# Shaping a nanobody against a DUF1064 protein

The target is a DUF1064 domain-containing protein from Alphaproteobacteria, or possibly one domain of it: MAGDKRRVRGTKKTAVGGITFDSKREAERWGQLKFLEQGGEIRNLQRQVPVGLVGWGGPILTPTGRPMKAVIDFVYEDKRLNWATVYEDAKGHETDVSKMKRAILSAQGIEVVLS

The starting binder is a nanobody: EVQLQASGGGLVQAGGSLRLSCAASGRTDSVVIMAWFRQAPGKEREFVTAINLGGNVLSYTDSVKGRFTISRDNAKNTVYLEMNSLKPEDTAVYYCATAPKVPIRLLVKPEAYNYWGQGTQVTVSS

Backbone model:
């Protein structure tokens, strides 16, 4: 991760356990979450989960009519939150696009945790 | 300023199915989180499930997971609860509720929800 000003600028892909990650931080967090899953503290752990962006008029679409999405680093159910679904991105540099997508997600009822 | 109307309840035999609806009207731009709660006689109101504006399910209480499915149709401002494999312990008045924002730690708390429907009775006979 070179300076962490933009994800694409300094992001180095990292391979751990046969999975290629977009950054070292993402790989480290995956390991932590896998440990929690093995211990029964979270369940249904997923990575790189596409989430559709929506407004009051329905799905937000590209000019060609394709759904716009945000890809969330980790999604899992958390025992301490009554198994509610947590959407989590590994801490990193936020671009203007990433901030806009997170704001849309917040407006549709998803508060993405930054770790 | 948001009105919620729950419907679709009734009497059904164990193992049966019902589909509940909750239609929102008024200031529907405030209807972001939709949840179902239920209250059995002599018990406190308990969380069943919730869904956000994007159609993402936020949680199912464990006793209904795999049997109940929440969905929403934003064009109709309506949320649905499809209830399959019903058991006598599912007997309750089912309430829908909504809020524009619910912190995840408060998702299961009735106090986190701003608007409530009148409820619809579900009775499951053995």
């Amino acid at each position: 991760m070179a300076g962490d000003k933009r994800r694409v600028r300094g992001t180095k892909k990292t391979a751990v356990g046969g999975i290629t990650f977009d950054s070292k931080r993402e790989a480290e967090r995956w390991g932590q979450l896998k440990f929690l899953e093995q211990g029964g503290e979270i369940r249904n752990l997923q990575r790189q989960v596409p989430v559709g962006l929506v407004g009051w008029g329905g799905p937000i679409l590209t000019p060609t009519g394709r759904p716009m999405k945000a890809v969330i680093d980790f999604v899992y159910e958390d025992k301490r939150l009554n198994w509610a679904t947590v959407y989590e991105d590994a801490k990193g540099h936020e671009t203007d696009v990433s901030k806009m997508k997170r704001a849309i997600l917040s407006a549709q009822g998803i508060e993405v945790v930054l770790s | 300023e948001v009105q919620l109307q729950a419907s679709g309840g009734g009497l059904v035999q164990a193992g049966g199915s019902l589909r509940l609806s909750c239609a929102a009207s008024g200031r529907t731009d405030s209807v972001v989180i939709m949840a179902w709660f239920r209250q059995a006689p002599g018990k406190e109101r308990e969380f069943v499930t919730a869904i956000n504006l994007g159609g993402n399910v936020l949680s199912y209480t464990d006793s209904v997971k795999g049997r109940f499915t929440i969905s929403r149709d934003n064009a109709k401002n309506t949320v649905y609860l499809e209830m399959n494999s019903l058991k006598p312990e599912d007997t309750a008045v089912y309430y829908c509720a909504t809020a524009p924002k619910v912190p995840i730690r408060l998702l299961v708390k009735p106090e986190a929800y701003n608007y409530w429907g009148q409820g619809t009775q579900v009775t499951v006979s053995s």

The target site includes a strand from Trp83 to Tyr87, the loop before it, and a helix end at Gln108 leading to Gly109, Ile110 and Glu111. Trp56, Arg43 and Glu77 also take part. Residues are numbered sequentially along each chain, not by an antibody scheme.

All structures and binding effects here are predicted, and none is measured. Each candidate makes substitutions in the working design, the best nanobody so far, and is compared with it.

## CDR2 and its neighbours

What happens when CDR2 serine 59 changes to lysine?

The candidate is expected to be a weaker binder and is set aside. Like serine, Lys59 hydrogen-bonds to the backbone of target Asn82 and touches target Ala84. It adds packing against Asn82, and binder Leu58 gains a bond to target Thr85, so the contacts do not explain the decline.

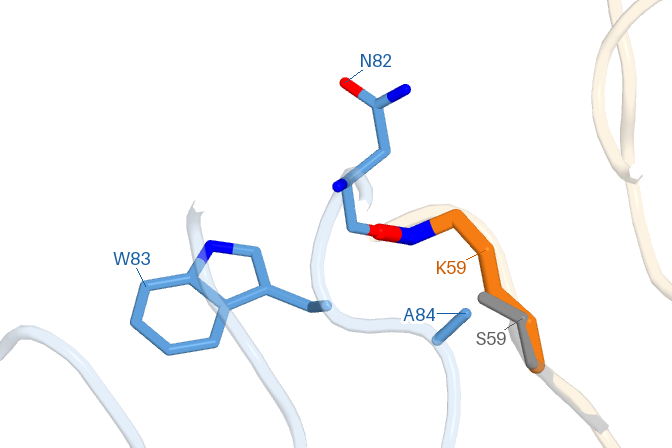
Serine 59 to lysine near target Asn82, Trp83 and Ala84, with the old side chain gray, the new one orange and the target blue. These views use one predicted model apiece and draw its polar contacts as dashes; some don't hold up in repeat predictions, and the text doesn't count them.

What about leucine 53 to arginine, asparagine 56 to leucine, valine 57 to glutamate and serine 59 to asparagine together?

These CDR2 substitutions are predicted to impair binding greatly, leaving no reliable placement on the target. Leu53, which is kept, rests against target Trp56 and Gln108 and shares a backbone hydrogen bond with Gln108. A long, charged arginine may suit that spot poorly, but any of the four could be responsible.

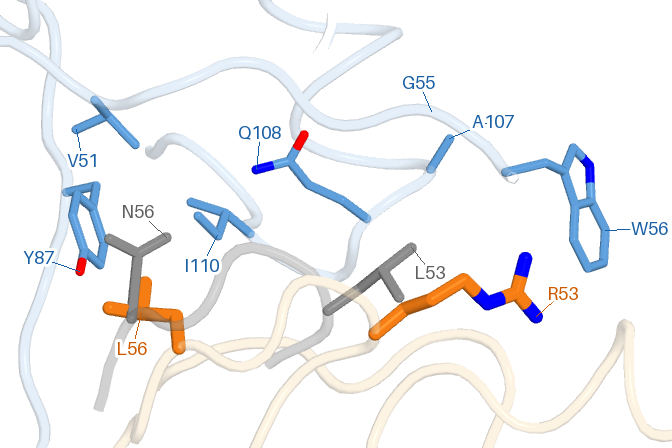
Leucine 53 to arginine and asparagine 56 to leucine near target Trp56, Tyr87, Gln108 and Ile110.

How does the nanobody fare with valine 32 to phenylalanine, glycine 54 to alanine, leucine 58 to lysine and arginine 105 to lysine?

A much weaker binder is expected, with no dependable bound structure, so all four are dropped. In the working design, Val32 lies against target Trp56 and Gln108, Leu58 pairs its backbone with target Thr85, and the other two only graze the target. Crowding by the phenylalanine ring is one possible cause.

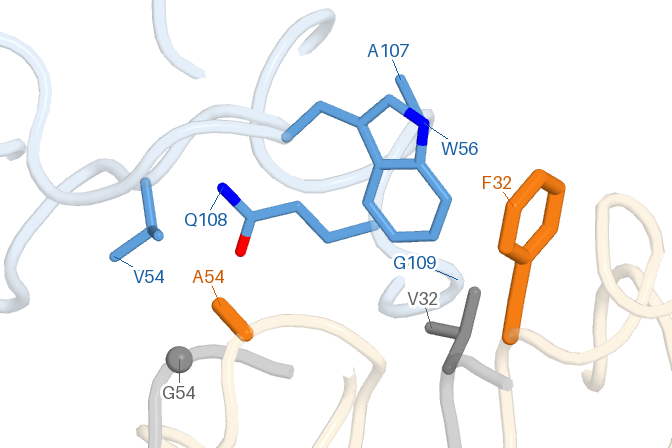
Valine 32 to phenylalanine and glycine 54 to alanine near target Val54, Trp56 and Gln108.

What follows from valine 31 to tyrosine, valine 32 to leucine, asparagine 52 to leucine and leucine 53 to valine?

The set is predicted to impair binding and is not kept. Tyr31 finds no lasting contact. Leu32 moves from target Trp56 and Gln108 to Ala107 and Gly109, while Leu52 trades target Gln108 for Ile110. The shorter Val53 loses target Trp56 and the backbone bond to Gln108, and binder Ile33 leaves target Gly109. Together these shifts suggest a looser hold on the helix end.

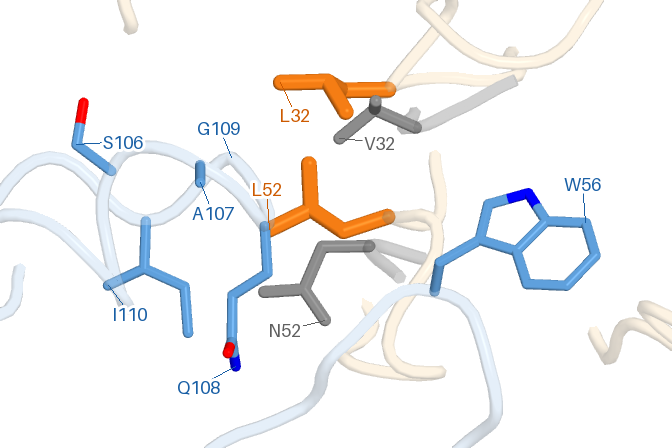
Valine 32 to leucine and asparagine 52 to leucine near target Trp56 and Ala107 through Ile110.

## CDR1 and CDR3 at target Trp56, Gly109 and Glu111

Does changing CDR1 aspartate 29 to leucine matter?

Predicted binding is about the same, and aspartate stays. Both side chains lie against target Trp56, so a hydrophobic partner for that ring seems to offer no advantage here.

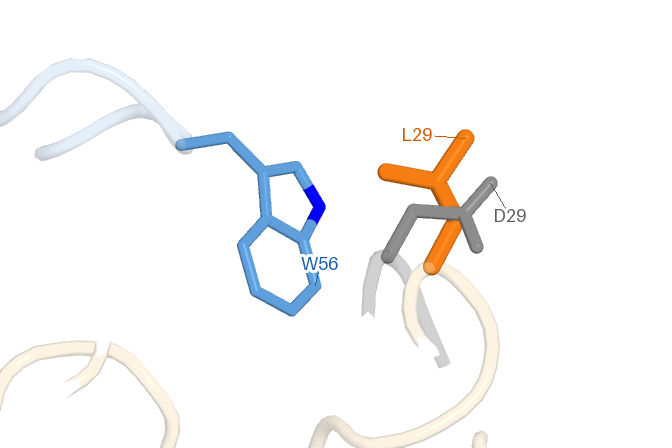
Aspartate 29 to leucine beside target Trp56.

And isoleucine 33 to asparagine, in the same loop?

This candidate is expected to be a weaker binder, so isoleucine remains. Ile33 presses against target Gly109, whereas Asn33 scarcely reaches it. Glycine's lack of a side chain lets a nonpolar group approach its backbone closely, and the polar amide probably covers that surface less well.

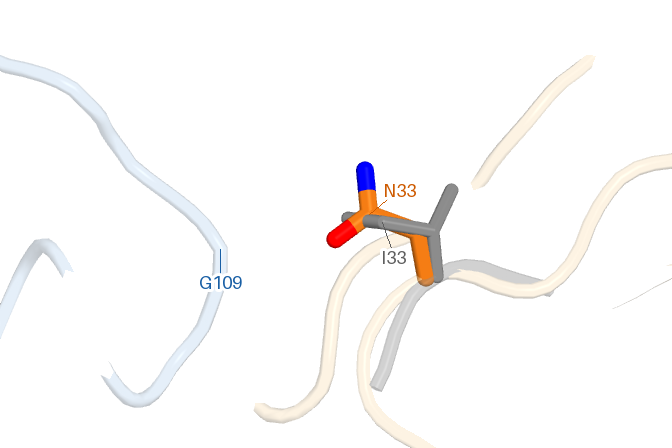
Isoleucine 33 to asparagine beside target Gly109.

What comes of aspartate 29 to phenylalanine, asparagine 56 to isoleucine, proline 100 to glycine and lysine 101 to arginine?

Little change in binding is predicted, and none is adopted. Phe29 exchanges packing on target Trp56 for a backbone hydrogen bond, Ile56 stays peripheral, and position 100 still has no lasting contact. Arg101 keeps the salt bridge to target Glu111 and adds packing, while binder Asn52 gains a bond to the backbone of target Gln108. The extra contacts bring no evident net benefit.

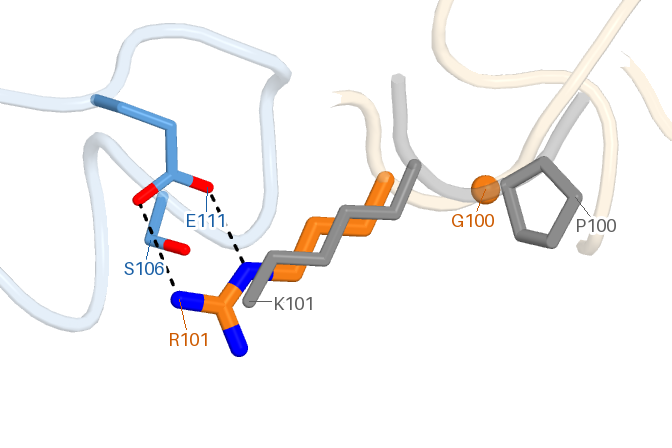
Lysine 101 to arginine and proline 100 to glycine near target Ser106 and Glu111.

How about aspartate 29 to glutamate with leucine 107 to aspartate?

Binding is predicted to be severely impaired, with no trustworthy placement, and the pair is discarded. Glutamate only lengthens the acid that lies by target Trp56. Aspartate puts a charge where CDR3 Leu107 brushes the nonpolar target Ala84, which makes it the likelier cause, though it is not tested alone.

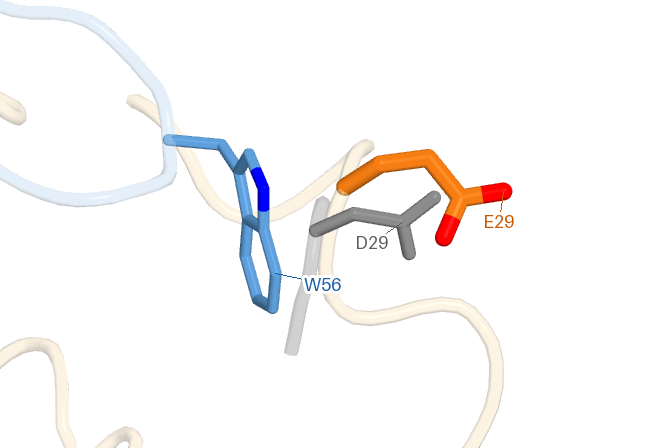
Aspartate 29 to glutamate beside target Trp56.

What does lysine 101 to arginine do on its own?

The candidate is expected to bind about as well as the working design, which keeps lysine. Either residue forms a salt bridge with target Glu111, suggesting that either way of presenting a positive charge will serve.

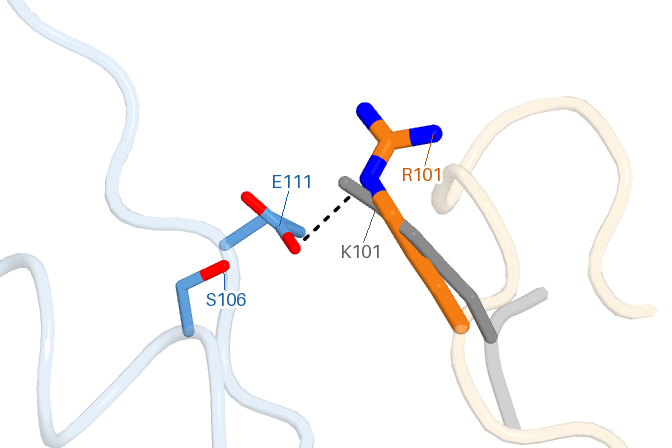
Lysine 101 to arginine near target Ser106 and Glu111.

## The target surface from Leu81 to Tyr87

What if CDR3 isoleucine 104 changes to leucine?

The substitution is predicted to improve binding, and this candidate becomes the working design. Ile104 touches target Leu81, Ala84 and Val86, while Leu104 keeps only Leu81 and Val86. The contacts alone do not explain the gain. Leucine branches farther from the backbone and may sit more comfortably on this hydrophobic patch.

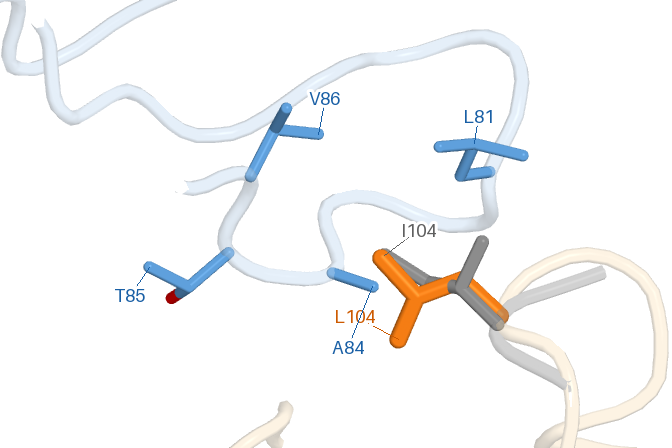
Isoleucine 104 to leucine near target Leu81, Ala84, Thr85 and Val86.

Where do leucine 53 to alanine, asparagine 56 to isoleucine, lysine 101 to arginine and valine 108 to phenylalanine lead?

A far weaker binder is expected, with no credible bound arrangement, and it is rejected. Ile56 and Arg101 have already appeared without net harm. That points toward Ala53, which removes most of the side chain resting on target Gln108, or Phe108, which adds bulk beside target Asn82.

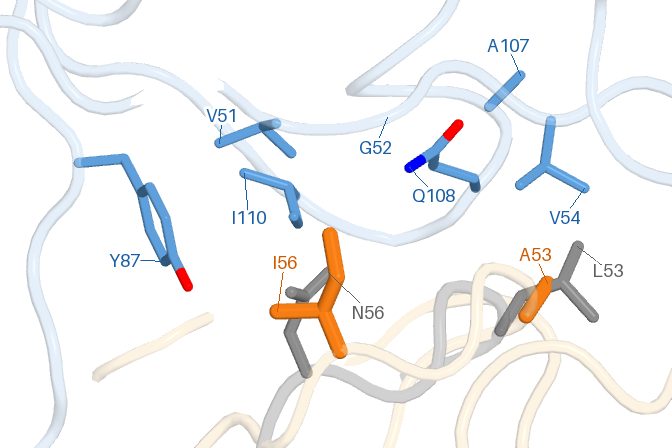
Asparagine 56 to isoleucine and leucine 53 to alanine near target Val51, Val54, Tyr87, Gln108 and Ile110.

What about aspartate 29 to phenylalanine, asparagine 56 to isoleucine, valine 57 to threonine and valine 108 to phenylalanine?

This combination is predicted to impair binding and is left behind. Phe29 still meets target Trp56, Ile56 remains marginal, and Thr57 loses valine's faint contact with target Thr85. Phe108 spreads from target Asn82 onto Leu81. Binder Asn52 gains a bond to the backbone of target Gln108, but binder Ser59 loses its bond to target Asn82. Since Phe108 allows a bound structure here, Ala53 looks more suspect in the previous candidate.

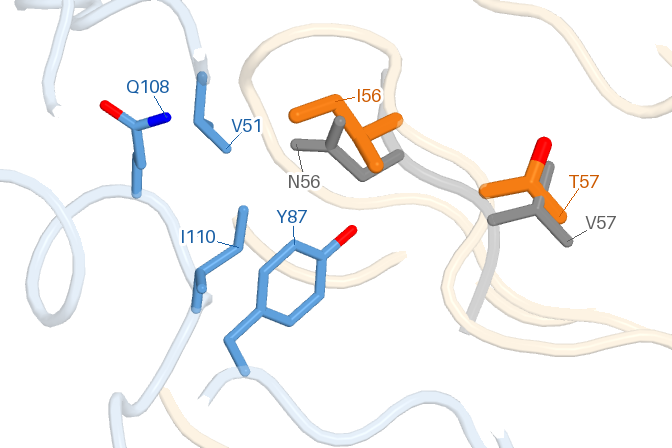
Asparagine 56 to isoleucine and valine 57 to threonine near target Val51, Tyr87, Gln108 and Ile110.

## Around target Gln108 and Thr85

What is the effect of aspartate 29 to glutamate, valine 32 to isoleucine, asparagine 52 to aspartate and serine 59 to glycine?

The candidate is expected to be a stronger binder, and all four enter the working design. Glu29 stays on target Trp56 and Ile32 on target Gln108, while Asp52 extends from target Gly109 to Ile110. Gly59 gives up the bond to target Asn82 and the packing on Ala84. Elsewhere, binder Asp62 meets target Trp83, and binder Leu104 gains a backbone hydrogen bond to target Glu111. No single substitution can be credited, but accepting Glu29 adds to the suspicion of Asp107 earlier.

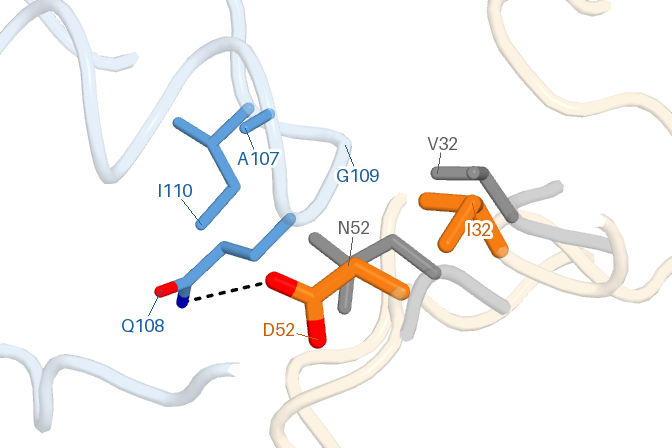
Asparagine 52 to aspartate and valine 32 to isoleucine near target Ala107 through Ile110.

How do isoleucine 32 to glycine and leucine 58 to histidine fare?

A large impairment of binding is predicted, with no reliable complex, so neither is kept. Glycine removes the side chain that covers target Gln108. Histidine introduces a polar ring where the binder's backbone pairs with target Thr85. Either could unsettle the interface.

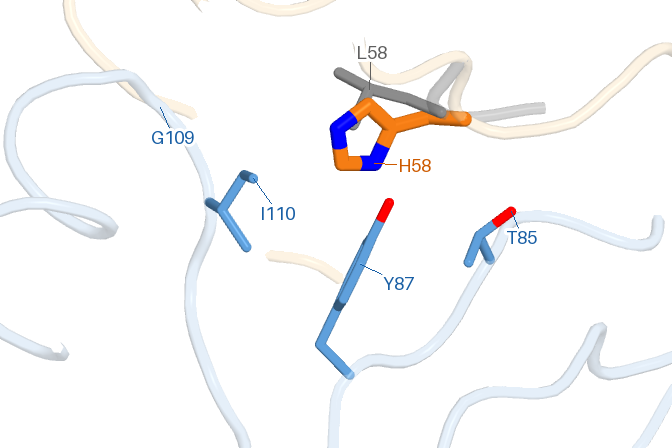
Leucine 58 to histidine near target Thr85, Tyr87, Gly109 and Ile110.

What results from threonine 28 to asparagine with leucine 53 to valine?

This candidate is expected to be a much weaker binder, without a convincing placement, and is dropped. Thr28 only skims target Trp56, whereas Leu53 now touches target Val54 and Gln108 and retains its backbone bond. Valine may be too short, although an earlier candidate with Val53 still yields a bound structure, so the surrounding residues probably matter too.

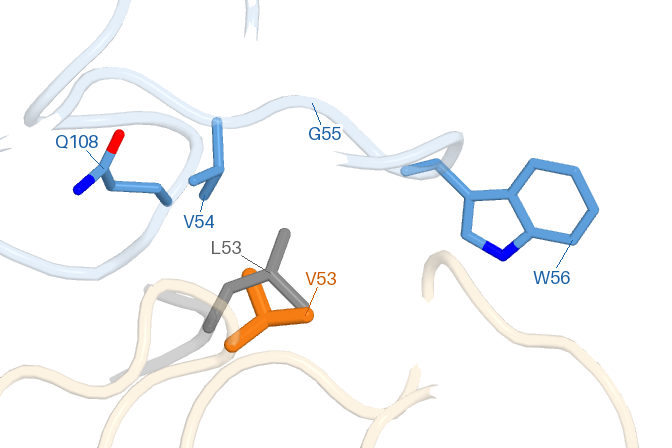
Leucine 53 to valine, overlaid on the earlier design's pose, near target Val54, Gly55, Trp56 and Gln108.

What happens with leucine 58 to methionine and leucine 107 to tyrosine?

The pair is predicted to improve binding and joins the working design. Met58 preserves the backbone pairing with target Thr85. Where leucine only brushed target Ala84, Tyr107 lies against Asn82 and Ala84 and hydrogen-bonds to both backbones. Binder Val57 gains a backbone bond to target Thr85, and binder Leu104 reaches target Ala84. Three binder contacts lapse: Asn56 with target Ile110, Asp62 packing on target Trp83, and Leu104 bonding to target Glu111. Tyrosine's ring and hydroxyl plausibly suit this exposed backbone, though methionine may contribute.

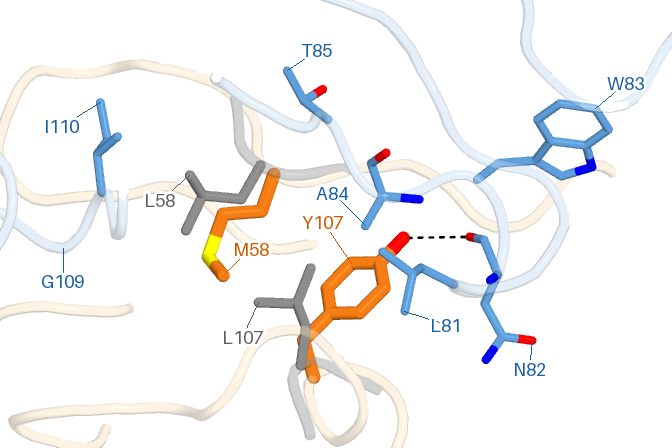
Leucine 58 to methionine and leucine 107 to tyrosine near target Leu81 through Thr85, Gly109 and Ile110.

## What the target wants

The best design carries Glu29, Ile32, Asp52, Met58, Gly59, Leu104 and Tyr107. It is expected to be a far stronger binder than the starting nanobody, and its interface is confidently modelled.

Its sequence is: EVQLQASGGGLVQAGGSLRLSCAASGRTESVIIMAWFRQAPGKEREFVTAIDLGGNVMGYTDSVKGRFTISRDNAKNTVYLEMNSLKPEDTAVYYCATAPKVPLRLYVKPEAYNYWGQGTQVTVSS

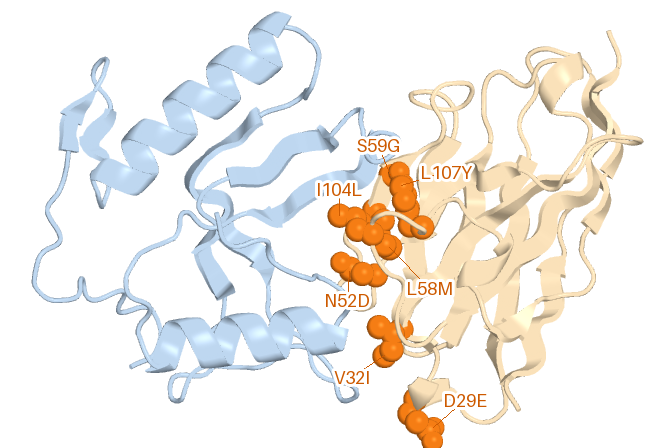
The final complex, with the target pale blue, the binder pale orange and side chains that differ from the start as orange spheres.

At target Gln108 and Gly109, the predictions favor aliphatic side chains at binder positions 32, 33 and 53, with Asp52 alongside. Every candidate replacing Leu53 fares worse, though always with other substitutions present.

Along the target strand, they favor backbone bonds from binder positions 57 and 58 to Thr85, with leucine or methionine at 58. CDR3 does best with Leu104 on the hydrophobic patch and Tyr107, adopted alongside Met58, against target Asn82 and Ala84.

Binder position 101 can offer lysine or arginine to target Glu111, and position 29 tolerates varied side chains. The unchanged framework residues Asp62 and Lys65 form salt bridges with target Arg43 and Glu77, respectively.

The predictions disfavor Asn33 and Lys59 in the binder. Less certainly, they warn against glycine or phenylalanine at 32, lysine or histidine at 58, and aspartate at 107.